Reshaping a minibinder against McbG

The binder in this story covers a stretch of neighbouring loops on McbG, a protein from Flavobacteriaceae. The surface mixes exposed hydrophobic side chains with polar and charged ones. The binder is a helical miniprotein of 86 residues.

The target sequence, which may be one domain of the protein: MNKPFVADTVFKQEDYRKTALPKADYEACTFVDCQFQAGYLDNQNFVDCTFMDCDMTNANVAHTIFNGVHFQNCKLLGVQFDKAEKGLLQVQFTDCNLTLAVFYGLKLLKTSFPGCNLSHADFTETDLTEANFASCNLDRAIFERTSLKKADFTKAHHFNIDPEKNQVSKAKFAQEGLMGLLKKYDIVVQ

The starting binder: VAPTREEIRAALERAAEQGESSRGALRELQEAVLDLLQLDPDVRHAVFEHMQPFFGRLDSSEEPLSAEETRSFARRALAALDEVDA

Predicted starting complex, target first:
């Protein structure tokens, strides 16, 4: 019945690939240089936690609460964040590899992805109102029925966003990046 | 121009038949799988259901696929397409 409560703890260089992180309520914890690849992080509760330099490739996050969680310099390849608990979801990412990460149908208002590799990430039906993509690689990231109102793409790279299929009102673009709105027309600009 | 579903299927069939552990064959498989993810939500869902182990091999720091692994992943991708078409 009672999940353990773990607070203010630093986990360094732990290997959770074979022995899963114990199910608990983690608050204000920091995971540094930990291994979670293809591991089980499902049904966990993370509040105000930080993951630094962790490899979380294909980690199972089903039904996990991420509330006030910051991922810094993490490998999050293929993580299906749309399987996490949605009601309290609040995340930030800095310098992460989010290749193939899935954000389908999530509310990520004002979420920042500075320095992230978001190639092939799925933002279908995602609310990214006021999101910031500074220094992001968005090559083949999927934007379909996505709210990008007031989102900042001025320092983002390689995006392909159809303005007729997405809400782009007041989104910011650098002049050099405007071709990212015109890719569907297959035009030549010299 | 994005490849059609049929062009992607043909590339996967070549990978499944070749089964080589070559950089060219691996690259062709990777491109085909990534192109599948650009199609539609049903295909994307099926690909994630069938191909989860492959996504960890997209990192260039991982060991190359064996010929049998290449054939196996190509067949998994084809199975994903067949599931959607059924």

Every structure and outcome here is computed, and none has been checked by experiment.

In the starting model, binder residues L34, L37, F55 and L58 gather around target L100, while binder F48 rests against target Q80 and V102. Salt bridges join binder D35 to target R140, binder R44 to target D122 and E144, and binder D59 to target K75. Each mutant is made from, and compared with, the best design so far, called the reference. All changes are in the binder.

What does Q30E/P41E/F54Y do to the starting design?

Result: Predicted binding is stronger. In helix 3, P41 has no lasting contact, whereas E41 packs against and hydrogen-bonds to target Y104 and forms a salt bridge with target R145, despite the nearby acids E125 and E144. Binder E30 stays off the interface, Y54 only grazes target N58, and L58 loses its contact with target L100. E41 is a plausible contributor, but the changes are not tested separately. This mutant becomes the reference.

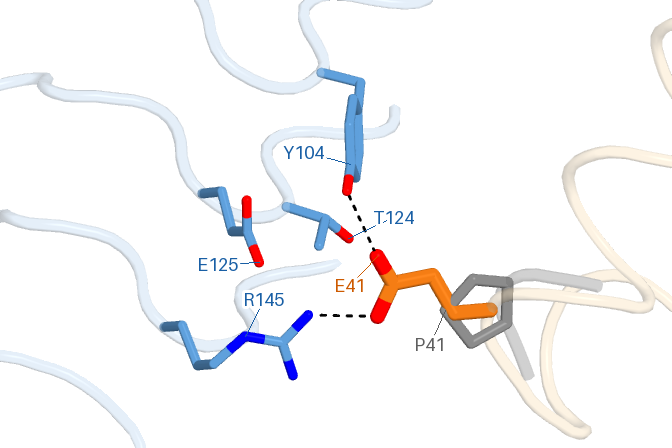
P41E beside target Y104, E125 and R145, with the old side chain gray, the new one orange and target residues blue. Each close-up shows one of several predicted models, with close polar atoms joined by dashes; the text follows the consensus of the predictions, so the two can differ.

How does L34F/H45F/Q52F fare?

Result: A large predicted loss. In the reference, L34 in helix 2 leans on target H120, H45 brushes target Y104, and Q52 hydrogen-bonds to target N58 and G78. The mutant cannot be placed reliably on the target, so its contacts are unknown. Added bulk or the loss of glutamine's polar side chain could be responsible.

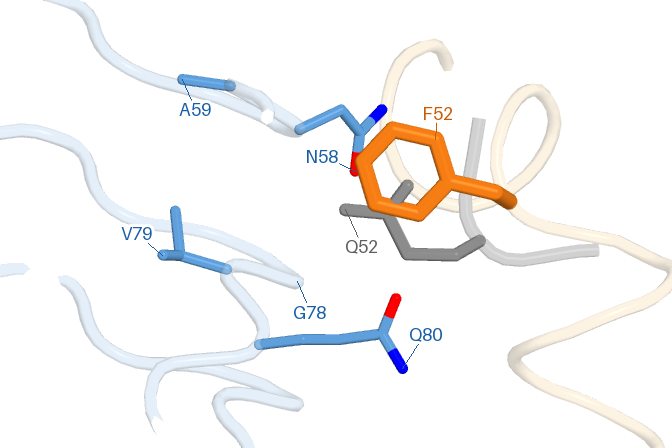
Q52F overlaid on the reference pose, near target N58, G78 and Q80.

What about Y54L/F55Y/G56Q, further along helix 3?

Result: The modelled interaction gets much weaker, with no dependable binding pose. Reference F55 sits against target L100, and G56 lightly meets target T57, N58 and L77. A hydroxyl beside leucine, or a long side chain where glycine has none, may fit poorly.

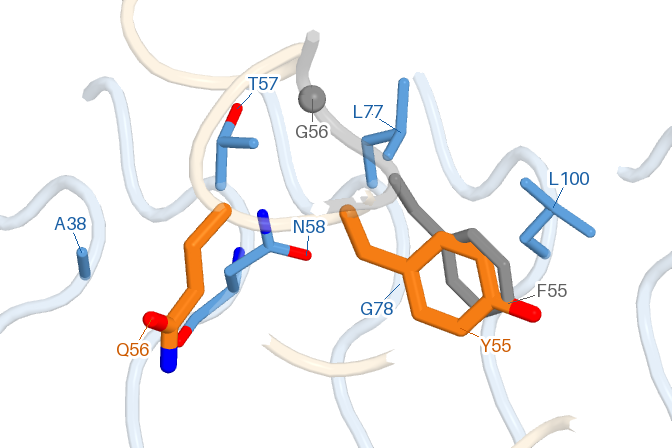
F55Y and G56Q overlaid on the reference pose, near target T57, N58, L77 and L100.

What happens with P53G/Y54F/F55G in the same stretch?

Result: It comes out far behind in the prediction, and its placement is uncertain. F55G removes the ring that covers target L100, and P53G alters a residue whose backbone hydrogen-bonds to target N58. Two glycines may also loosen the helix.

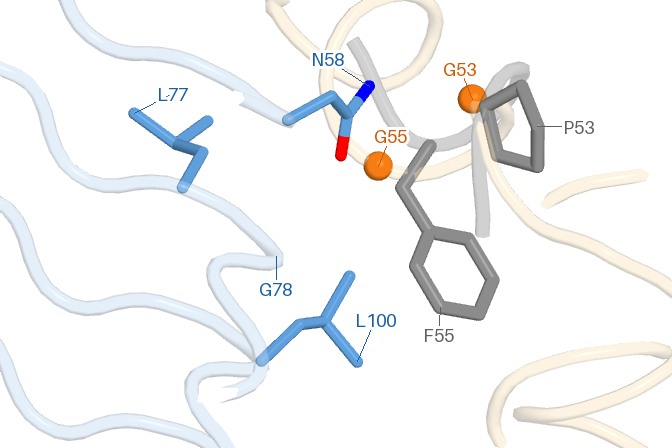
F55G and P53G with target N58, L77, G78 and L100.

Where does E30G/F48R/P53N land?

Result: It is far inferior by the score, and no trustworthy complex emerges. Reference F48 lies across target Q80, L100 and V102, a largely hydrophobic spot that probably suits a charged arginine poorly. The changes at 30, off the interface, and 53, beside target N58, may also contribute.

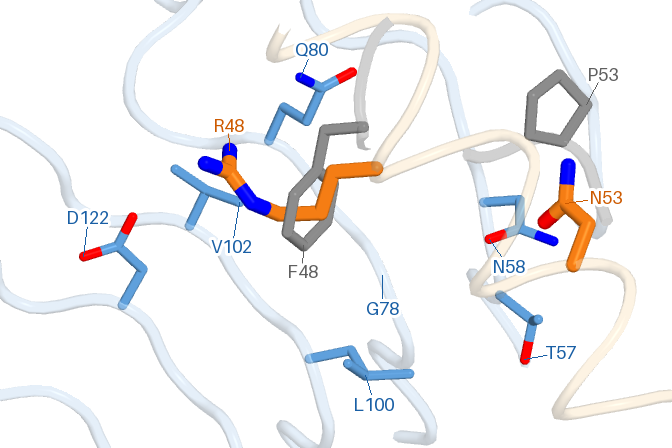
F48R and P53N overlaid on the reference pose, near target N58, Q80, L100 and V102.

What is the effect of S60E, in the loop after helix 3?

Result: Predicted binding is about the same. Neither serine nor glutamate keeps a contact with the target here, and the reference retains S60.

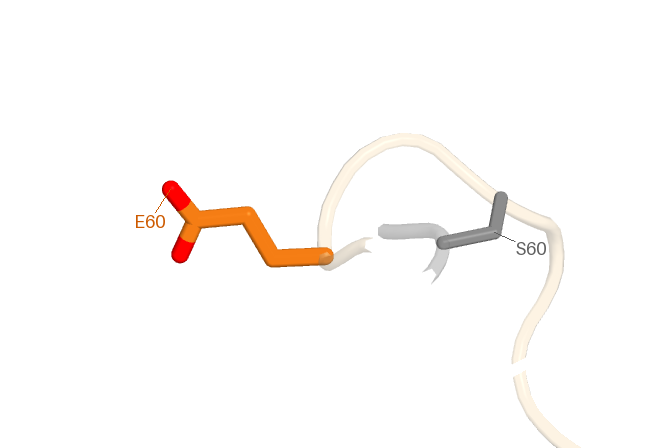
S60E, with no target residue close enough to draw.

How does R44K/Y54T compare?

Result: Predicted binding is much weaker, and the pose is unresolved. Reference R44 pairs with target D122 and E144, hydrogen-bonds to T124 and lies against I142. Lysine keeps the charge but may be unable to span those partners as arginine's broad tip does. Y54 hardly meets the target, though threonine there could strain the helix.

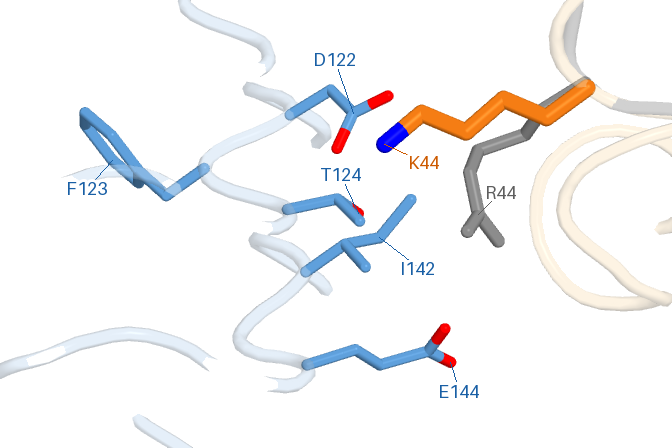
R44K overlaid on the reference pose, near target D122, T124, I142 and E144.

What does the loop change D59S do?

Result: A predicted loss. D59 forms a salt bridge with target K75 and packs against target L77. Serine holds neither contact, probably because it is small and uncharged.

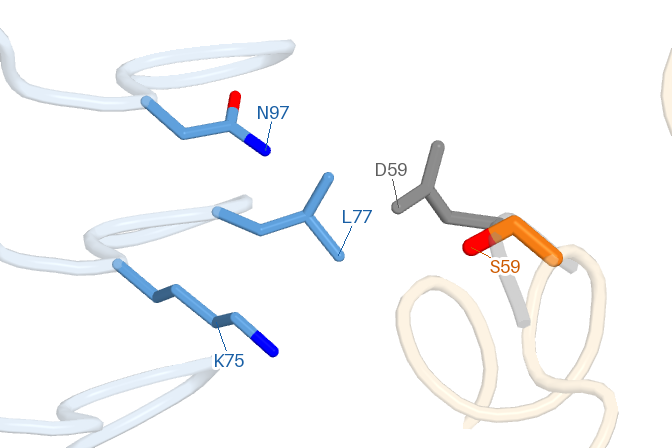
D59S with target K75, L77 and N97.

And D59N at the same position?

Result: The modelled interaction gets far weaker. Asparagine resembles aspartate in shape but cannot form the salt bridge to target K75. With no reliable pose to inspect, it is unclear why the drop exceeds that for serine.

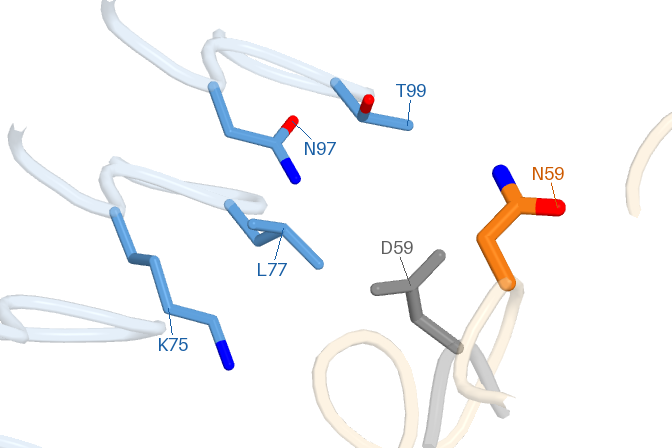
D59N with target K75, L77, N97 and T99.

What follows from H45M, back in helix 3?

Result: This mutant falls far behind in the prediction and has no convincing placement. H45 only skims target Y104, so the contacts do not explain a loss this large.

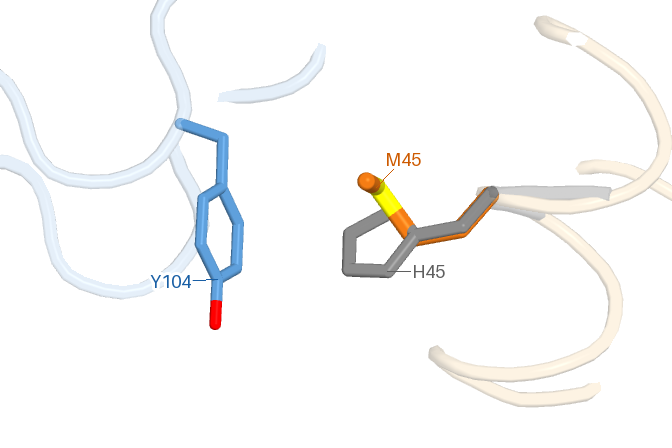
H45M overlaid on the reference pose, near target Y104.

How does E41Q affect the interface?

Result: It comes out roughly level in the prediction. Q41 still rests on target Y104 but loses the hydrogen bond to it and the salt bridge to target R145. It also removes a negative charge near target E125 and E144, so the lost attraction and relieved repulsion may cancel. The reference keeps E41.

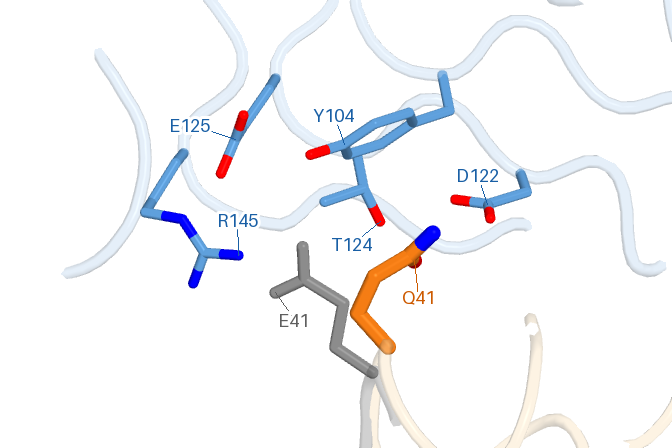
E41Q with target Y104, E125 and R145.

What happens with D59V?

Result: The modelled interaction gets stronger. Valine gives up the salt bridge to target K75, keeps the contact with L77 and also reaches L100. Hydrophobic packing seems to more than replace the charge pair, something polar serine and asparagine cannot offer. D59V joins the reference.

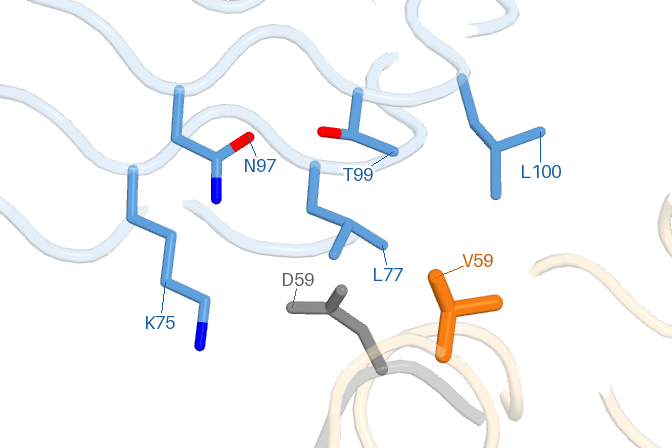
D59V with target K75, L77 and L100.

How does L34Y/F48W/E49N perform?

Result: A large predicted loss, with no settled pose. Reference L34 contacts target L100 and H120, and F48 contacts target Q80, L100 and V102, so larger rings may crowd this patch. E49 has only a glancing contact with target K83, but a role for its change cannot be excluded.

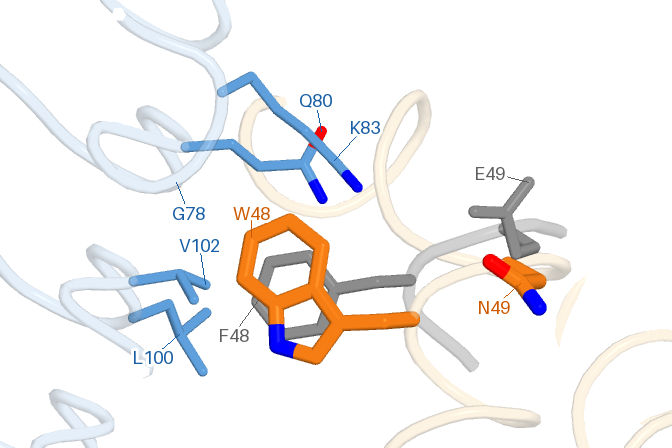
F48W and E49N with target Q80, K83, L100 and V102.

What does S60E/S72A do?

Result: It is superior by the score. Where S60 has no lasting contact, E60 lies against target L77 and T99 and hydrogen-bonds to N97 and T99. Position 72, in helix 4, stays off the interface. Since S60E alone is neutral in the earlier reference, V59, A72 or both may help seat the glutamate. Both new changes are carried forward.

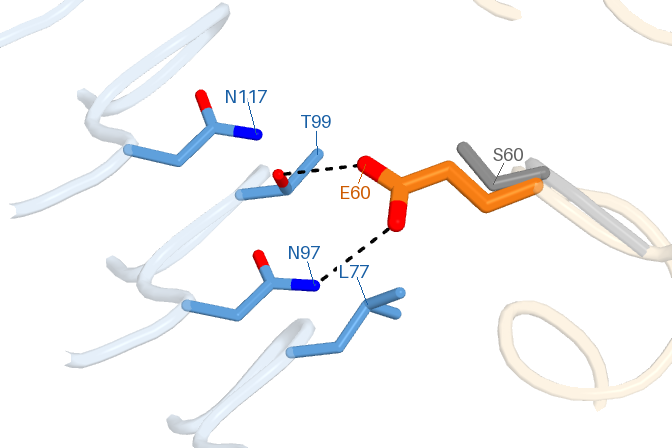
S60E with target L77, N97 and T99.

Where does E41D/Q52K stand?

Result: Predicted binding is far weaker. The shorter D41 keeps the salt bridge to target R145 and stays near target E144, but loses the hydrogen bond to Y104. K52 keeps its backbone bond to target N58, loses its packing there, and trades a hydrogen bond to G78 for one to Q80. Elsewhere, binder F48, E49 and E60 gain contacts with target G78, Q80 and K75 respectively, while V59 lets go of target L100 and E60 of target T99. The binder may be shifting to a poorer fit, though neither change can be singled out.

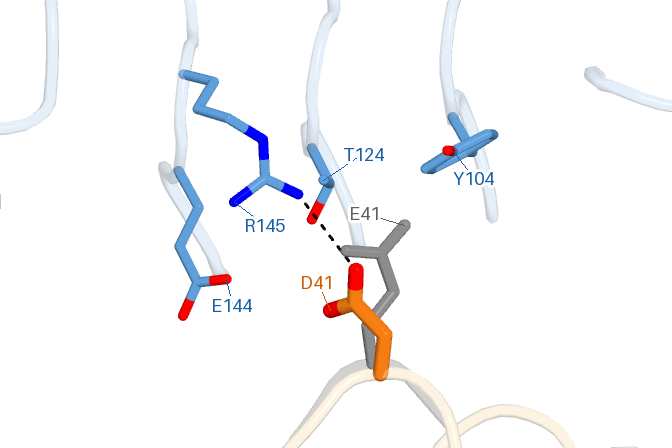
E41D with target Y104, E144 and R145.

The best design overall is Q30E/P41E/F54Y/D59V/S60E/S72A, which comes out far ahead of the start in the prediction and has a confidently modelled interface.

Its sequence: VAPTREEIRAALERAAEQGESSRGALRELEEAVLDLLQLDEDVRHAVFEHMQPYFGRLVESEEPLSAEETRAFARRALAALDEVDA

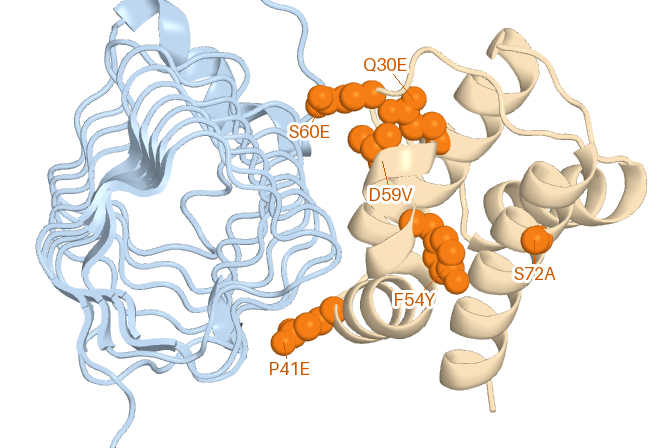
The final complex, with the target pale blue, the binder pale orange and side chains that differ from the start as orange spheres.

On this target, the predictions favor a hydrophobic cluster around target L100: leucine at binder position 34, phenylalanines at 48 and 55, and valine at 59, which also covers target L77. Around it they favor matched polar partners: binder R44 for target D122 and E144, D35 and Q38 for target R140, Q52 for target N58 and G78, and, alongside V59 and A72, E60 for target N97 and T99. At binder position 41, either glutamate or glutamine serves against target Y104.

The predictions disfavor serine or asparagine at binder position 59 and, for unclear reasons, methionine at 45. They also argue against larger rings at 34 and 48, a charge at 48, aspartate at 41, and replacing R44, Q52 or F55, although those warnings rest on mutants carrying several changes at once.